# Substitutions in a nanobody against a GIY-YIG nuclease family protein

The target is a GIY-YIG nuclease family protein from Bacteroidales, possibly a single domain of it: MKKNCWVYILRNESGEITIGFSVDMDEKFTEISMRKEKLYYLRPFEEPFDGLAHKHLLDSLSKDTINLLVRRNREQTEIYKEVFRKMQ

The starting binder is a nanobody (VHH) of 126 residues: QVQLVESGGGPVEAGGSLRLSCAASGRTDSIKFYAWFRQAPGKEREFLSVLLWAANFQSIADSVKGRFTMSRDPAKITVYLQMNGLKPEDTAVYYCAALRTWNVRLRSRPERYDDWGQGTQVTVSS

Structure prediction before any mutation:
Amino acid sequence: MKKNCWVYILRNESGEITIGFSVDMDEKFTEISMRKEKLYYLRPFEEPFDGLAHKHLLDSLSKDTINLLVRRNREQTEIYKEVFRKMQ
Amino acid sequence: QVQLVESGGGPVEAGGSLRLSCAASGRTDSIKFYAWFRQAPGKEREFLSVLLWAANFQSIADSVKGRFTMSRDPAKITVYLQMNGLKPEDTAVYYCAALRTWNVRLRSRPERYDDWGQGTQVTVSS
């Protein structure tokens, strides 16, 4: 059975953005909660190469472009956040 | 327009090694991904490896992992496939492919690649 990997964007209390990649989002959610970070973007990929390539793309974008992508992806992000919450 | 030219194929004894090259020319600055595929007679093209050019990040098919490695030379705008421990079942035409746009599932979707080379024959004798 295939497991998704994930690309995410976090924002800390200072407004700093972190773009990351995870094969275990349950573990990552625990870390996010402990560090008082907010999850602004979450996207699944079936293949790790695709996720890592996507993370590289995001790392190369301007802050304004990131904000636009976050906005356009908001509904999907909230759906996945709810899915993970209900699996607890 | 992008042109891809493979070289380095030929006959080789089982257990031997070959290094294939794929030189890219033309409008190469927009290329995001390079890949290697192969096709044996009567079979579909089989994915071997894909490389994200800018980050030199790659993925290798499980069937050849440990024997094949992909690499690049940015100065020559060239990607390579180093093939070790060759077996008769590696006999095939080997193709280089390139993609100018961001995309996903590139390991399983040969139709997503924009440009293909002519191929180079690798023949592994027992």
């Amino acid at each position: 059975m295939k497991k998704n990997c994930w690309v995410y964007i976090l924002r800390n209390e200072s407004g700093e953005i972190t773009i990351g990649f995870s094969v275990d989002m349950d573990e990552k959610f625990t870390e996010i909660s402990m560090r008082k970070e907010k999850l602004y973007y979450l996207r699944p990929f079936e293949e790790p190469f695709d996720g890592l390539a996507h993370k590289h793309l995001l790392d190369s974008l301007s802050k304004d472009t990131i904000n636009l992508l976050v906005r356009r992806n908001r509904e999907q992000t909230e759906i996945y956040k709810e899915v993970f919450r209900k699996m607890q | 327009q992008v042109q891809l030219v493979e070289s380095g194929g030929g006959p080789v004894e089982a257990g031997g090694s070959l290094r294939l090259s794929c030189a890219a020319s033309g409008r190469t600055d927009s290329i995001k991904f390079y890949a290697w595929f192969r096709q044996a007679p009567g079979k579909e093209r089989e994915f071997l490896s894909v490389l994200l050019w800018a980050a030199n990040f790659q993925s290798i098919a499980d069937s050849v992992k440990g024997r094949f490695t992909m690499s690049r030379d940015p100065a020559k705008i060239t990607v390579y496939l180093q093939m070790n421990g060759l077996k008769p079942e590696d006999t095939a035409v080997y193709y280089c492919a390139a993609l100018r746009t961001w995309n996903v599932r590139l390991r399983s979707r040969p139709e997503r690649y924009d440009d293909w080379g002519q191929g180079t024959q690798v023949t592994v004798s027992s």

Numbering runs sequentially along each chain, without an antibody scheme. Every structure here is modelled, and every effect on binding is a computational judgment of the interface, not a measurement.

The site is a largely helical stretch of the target, from Glu46 to Leu57. The target's Phe49 is met by Phe33 from the binder's CDR1 and by Val50, Leu52 and Ser59 from CDR2. Other CDR2 contacts reach the target's Leu52 and His56, while CDR3 lies against its Leu57 and the acidic Glu46, Glu47 and Asp50. Each mutant is made from the current lead and compared with it, beginning with the starting design.

## F57W

The computed result for F57W is much weaker binding. The binder's Phe57, in CDR2, rests against the target's Leu52, but with tryptophan the complex has no reliable pose. The larger double ring may not fit beside the helix.

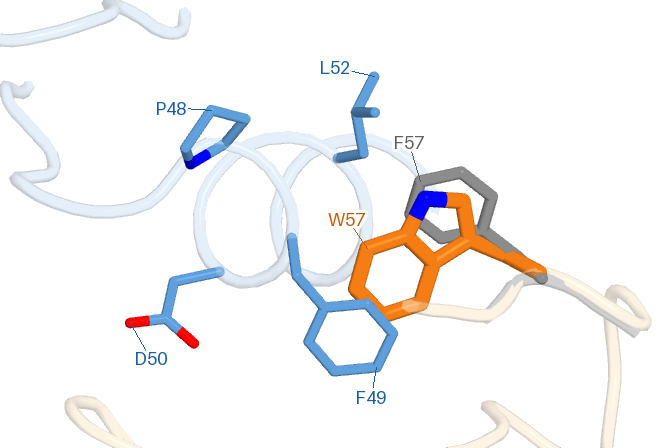
F57W laid onto the earlier pose, with the old side chain in gray, the new one in orange, and the target's Pro48, Phe49, Asp50 and Leu52 in blue. Only one of the repeated predictions is pictured each time, with dashes for its possible hydrogen bonds; only those that persist from model to model count as bonds in the text.

## D29S

According to the prediction, D29S makes the binder no better or worse at holding the target. Neither aspartate nor serine at this CDR1 position keeps a steady contact, which probably explains why removing the charge matters so little. The lead keeps Asp29.

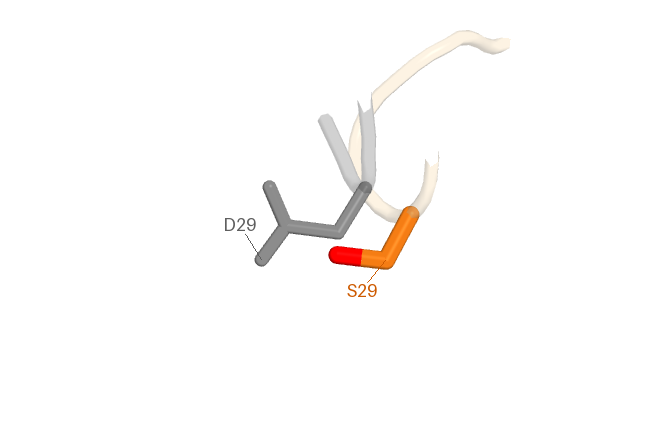
D29S, with no target residue near enough to be drawn.

## W102I

The predicted effect of W102I is unfavorable for binding. Trp102, in CDR3, lies against the target's Leu57, whereas the isoleucine mutant cannot be placed with confidence. Isoleucine is also hydrophobic, so the position seems to need something more, perhaps the breadth of the indole ring.

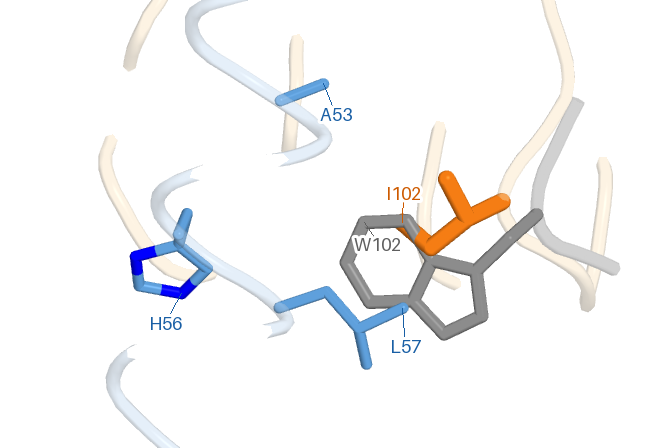
W102I beside the target's Ala53, His56 and Leu57.

## F33A

Introduced into this binder, F33A is a large setback for predicted binding. Phe33 covers the target's Phe49 and Ala53, and no dependable pose remains when it is cut back to a methyl group. Alanine probably leaves a gap in the nonpolar packing.

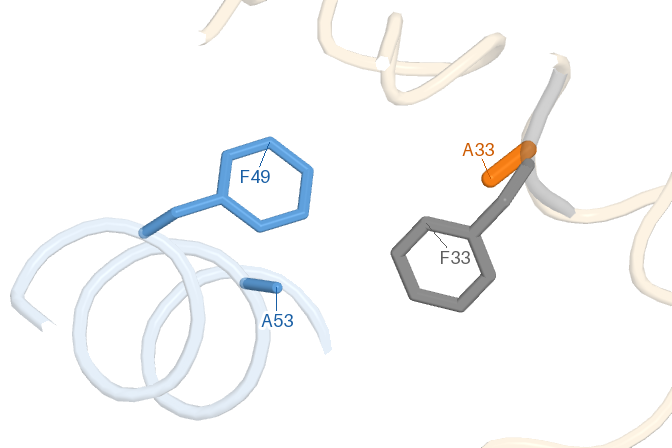
F33A laid onto the earlier pose, near the target's Phe49 and Ala53.

## L52A

With L52A, the binder is expected to bind far less readily. Its Leu52 spans the target's Phe49, Ala53 and His56, which sit on successive turns of the helix. The mutant has no well-defined binding mode, plausibly because alanine is too short to reach across that face.

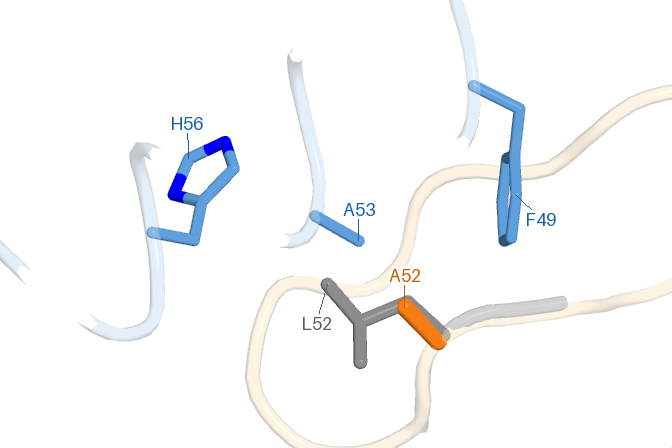
L52A with the target's Phe49, Ala53 and His56.

## L52M

For L52M, the calculation gives tighter binding. Methionine keeps the contacts with the target's Phe49, Ala53 and His56 and adds the target's Leu52. Its longer, unbranched chain may follow the helix surface better than leucine does.

The pose also shifts. The binder's Phe57 gains the target's Pro48, and Val104 moves from Asp50 to Ala53 and His54. The binder's Ala55 loses His56, and Trp102 leaves the target's Leu57. The benefit may therefore come partly from this resettling. L52M becomes the current lead.

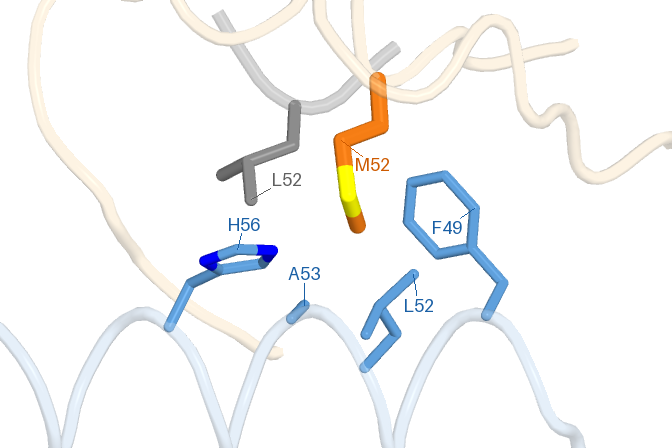
L52M among the target's Phe49, Leu52, Ala53 and His56.

## W102T and V104Q

The prediction is that W102T with V104Q makes the binder much worse at holding the target. In the current lead, Trp102 leans on the target's His56, and Val104 on its Ala53, His54 and Leu57. With both CDR3 residues made polar, the pose is uncertain. Lost hydrophobic contact is a likely cause, though the two effects cannot be separated.

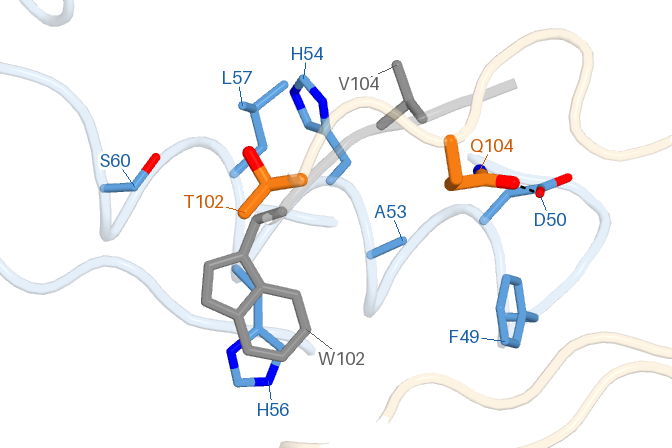
W102T and V104Q near the target's Phe49, Asp50, Ala53, His54, His56, Leu57 and Ser60.

## M52Y

The modelled effect of M52Y on binding is strongly unfavorable. Met52 fits against the target's Phe49, Leu52, Ala53 and His56, while tyrosine yields no convincing pose. Together with the alanine result, this suggests a space that suits a medium-sized, pliable side chain and cannot take a rigid ring.

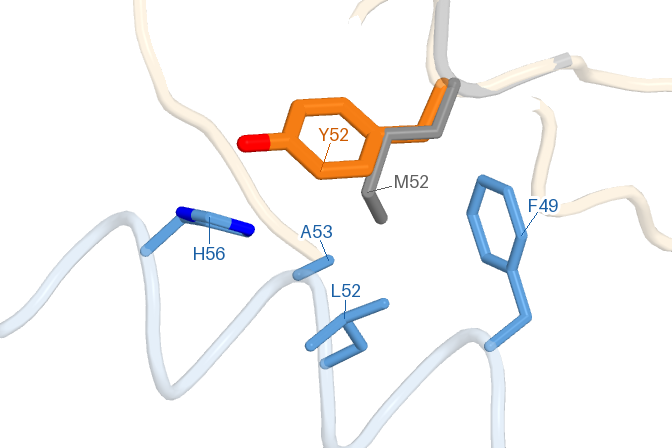
M52Y laid onto the earlier pose, with the target's Phe49, Leu52, Ala53 and His56.

## R107N

R107N is a setback for predicted binding. In the current lead, Arg107 of CDR3 forms a salt bridge with the target's Asp50. The short, neutral asparagine only grazes Phe49. Trp102 regains the target's Leu57, while Val104 loses it along with His54. The missing charge pair is the simplest explanation for the decline.

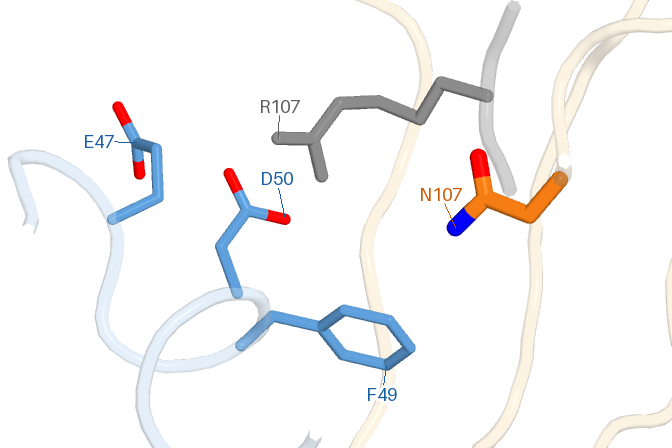
R107N near the target's Glu47, Phe49 and Asp50.

## F33L

Carrying F33L, the binder is predicted to bind about as before. Leucine holds the target's Phe49 but lets go of Ala53. Elsewhere, the binder's Ala54 reaches His56, and Trp102 picks up the target's Ala53 and Leu57 as Val104 gives up His54 and Leu57. Set beside F33A, this suggests that position 33 needs hydrophobic bulk but not necessarily a ring. The lead retains Phe33.

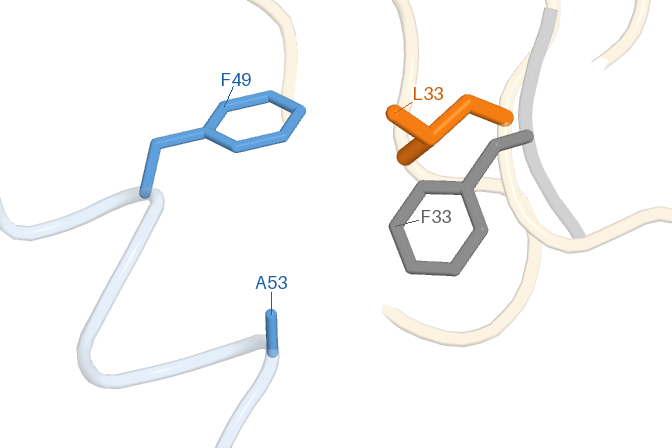
F33L with the target's Phe49 and Ala53.

## V50H and L51V

V50H with L51V gives much weaker computed binding. In CDR2, Val50 sits against the target's Phe49 and Leu51 only brushes it. The double mutant has no trustworthy pose. A polar imidazole may suit this nonpolar contact poorly, or the change at 51 may disturb the support beneath the loop.

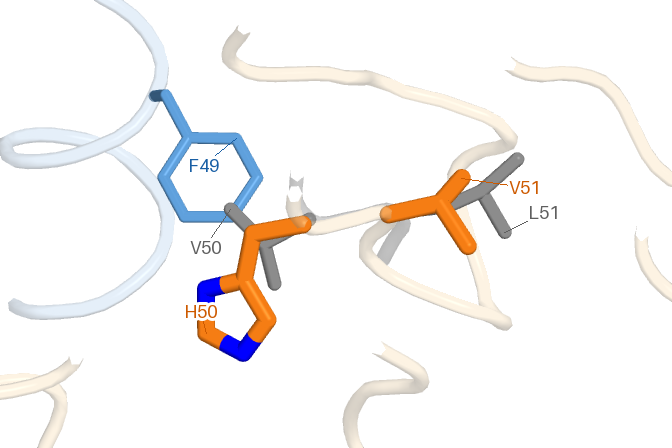
V50H and L51V beside the target's Phe49.

## M52N and V104N

According to the model, M52N with V104N leaves the binder far worse at holding the target. The binder's Met52 and Val104 both cover the helix around the target's Ala53, and with asparagines the pose is unresolved. Burying amides without hydrogen-bond partners is generally costly, which could apply at either position.

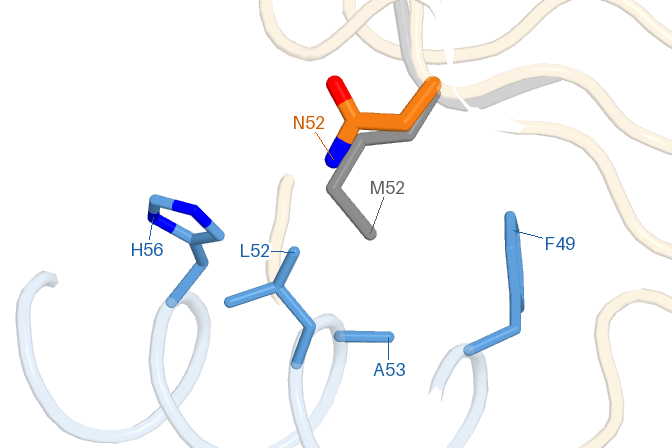
M52N laid onto the earlier pose, with the target's Phe49, Leu52, Ala53 and His56.

## A55Y and R107M

The expected effect of A55Y with R107M is strongly unfavorable for binding. Ala55, in CDR2, lies just within reach of the target's Leu52, and Arg107 pairs with its Asp50. The mutant finds no clear docking position. Methionine cannot form the salt bridge and tyrosine may crowd the helix, but neither can be singled out.

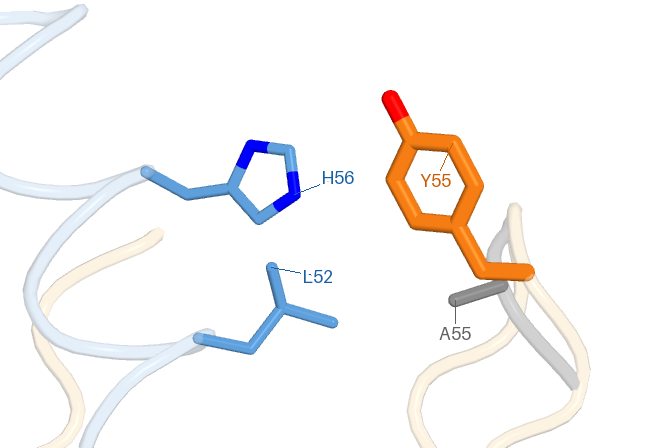
A55Y laid onto the earlier pose, near the target's Leu52 and His56.

## W102H

In this binder, W102H is a step back for modelled binding. Tryptophan lies on the target's His56, whereas histidine meets Ala53, His54 and Leu57 in a shifted pose. The binder's Ala55 gains His56, Val104 trades Ala53 for Asp50, and Arg105 gains a backbone hydrogen bond to Asp50.

Meanwhile, Met52 loses the target's Leu52 and Phe57 loses Pro48, both contacts that arrived with L52M. The smaller, more polar ring may hold the binder in a less favorable position, despite its new contacts.

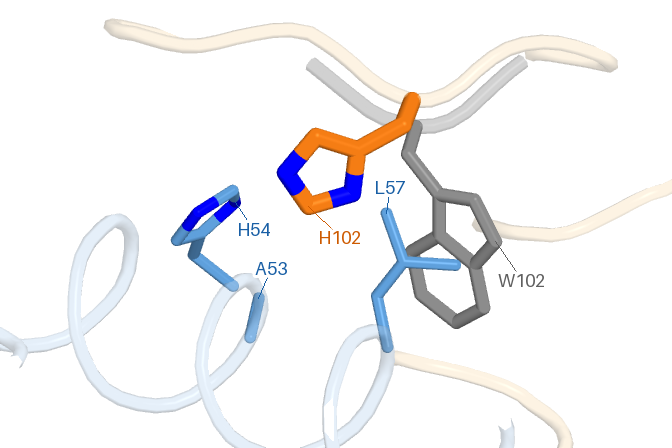
W102H with the old binder laid onto the new pose, near the target's Ala53, His54 and Leu57.

## L51W and W102Q

With L51W and W102Q, the binder is predicted to bind far less readily. Leu51 hardly meets the target's Phe49, Trp102 rests on its His56, and replacing both leaves no credible pose. This agrees with the other losses of Trp102, although a bulky tryptophan at 51 could also distort CDR2.

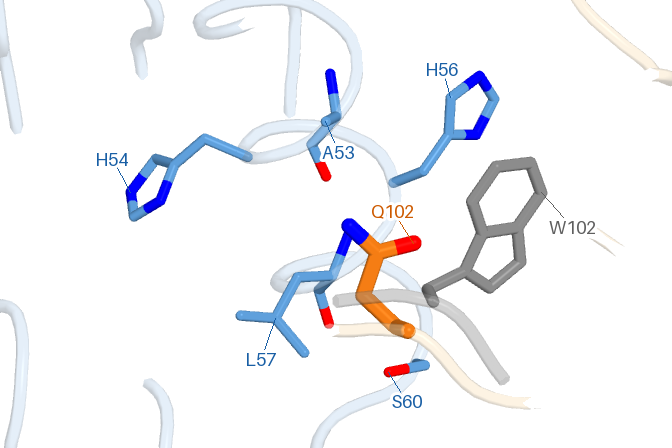
W102Q laid onto the earlier pose, with the target's Ala53, His54, His56, Leu57 and Ser60.

## F57L and R112L

Computed binding is tighter for F57L with R112L. The binder's Phe57 contacts the target's Pro48, Phe49 and Leu52, and leucine keeps Pro48 and Phe49. Position 112, in CDR3, has no steady target contact before or after. Trp102 regains the target's Leu57, and Val104 moves to Phe49 from Ala53, His54 and Leu57.

A smaller side chain at 57 may seat more easily, which would fit the F57W result. However, R112L could act through the shape of CDR3, and neither substitution is tested alone. Both pass into the current lead.

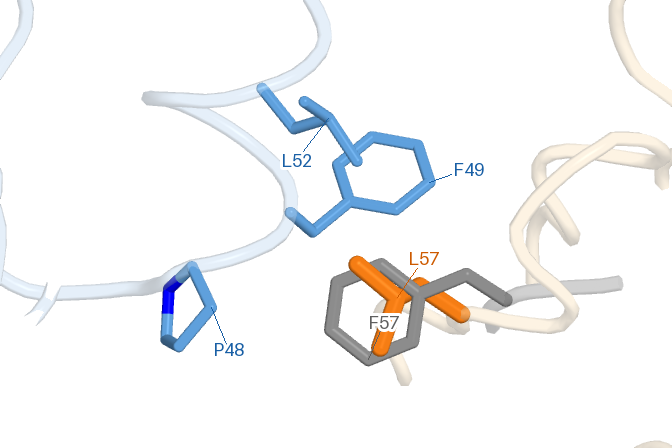
F57L with the target's Pro48, Phe49 and Leu52.

## V50M

By the prediction, V50M leaves the binder's hold on the target about the same. Methionine sits against the target's Phe49 as valine does, and Val104 regains Ala53. The position appears to accept a longer nonpolar chain without profiting from it, and Val50 stays.

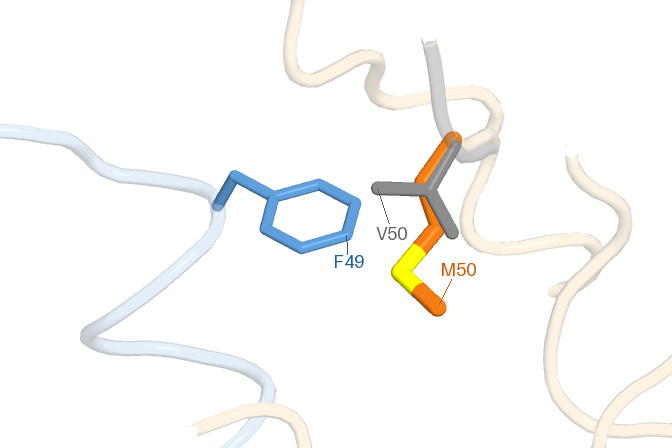
V50M beside the target's Phe49.

## S59P and R100D

The predicted effect of S59P with R100D is unfavorable for binding. Proline at 59, in CDR2, keeps serine's contact with the target's Phe49, and position 100, in CDR3, has no steady contact as either residue. The contacts do not explain the loss. Proline may strain the backbone, or the charge reversal may be unwelcome near an acidic patch of the target. Neither substitution is kept.

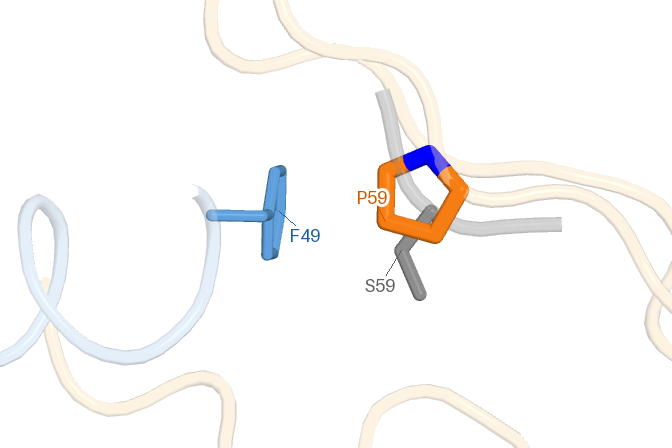
S59P next to the target's Phe49.

## The final design

The best design overall carries L52M, F57L and R112L: QVQLVESGGGPVEAGGSLRLSCAASGRTDSIKFYAWFRQAPGKEREFLSVLMWAANLQSIADSVKGRFTMSRDPAKITVYLQMNGLKPEDTAVYYCAALRTWNVRLRSRPELYDDWGQGTQVTVSS

Its predicted binding is far better than that of the starting design, and its interface is modelled with moderate confidence.

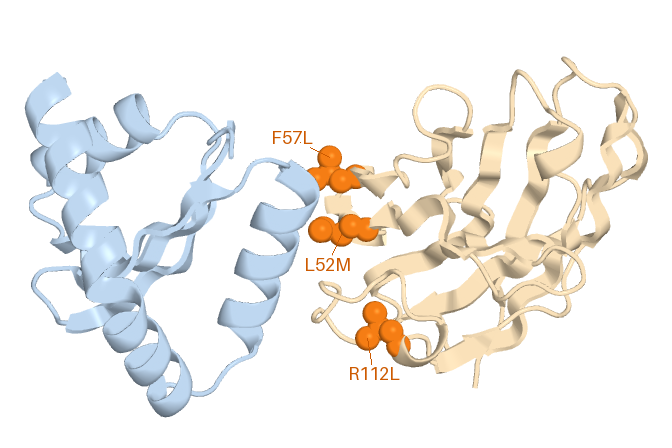
The final complex, with the target in pale blue, the binder in pale orange, and side chains that differ from the start as orange spheres.

## What this target wants from a binder

The predictions favor a mostly hydrophobic surface built around the target's Phe49, which is surrounded by the binder's Phe33, Val50, Met52, Leu57, Ser59, Val104 and Arg107. Position 52 does best with methionine, which also reaches the target's Leu52 and Ala53. Position 33 needs nonpolar bulk, either phenylalanine or leucine, and position 50 accepts valine or methionine. Leucine at the binder's position 57 covers the target's Pro48 and Phe49, though its benefit is seen only together with R112L.

In CDR3, the predictions favor tryptophan at 102, against the target's His56 and Leu57, and arginine at 107, where it pairs with Asp50.

They argue against alanine at 33 or 52, tyrosine at 52, tryptophan at 57, isoleucine or histidine at 102, and asparagine at 107. Polar residues at 50, 52 and 104 also look risky, as do proline at 59 and aspartate at 100, but that evidence comes only from paired substitutions.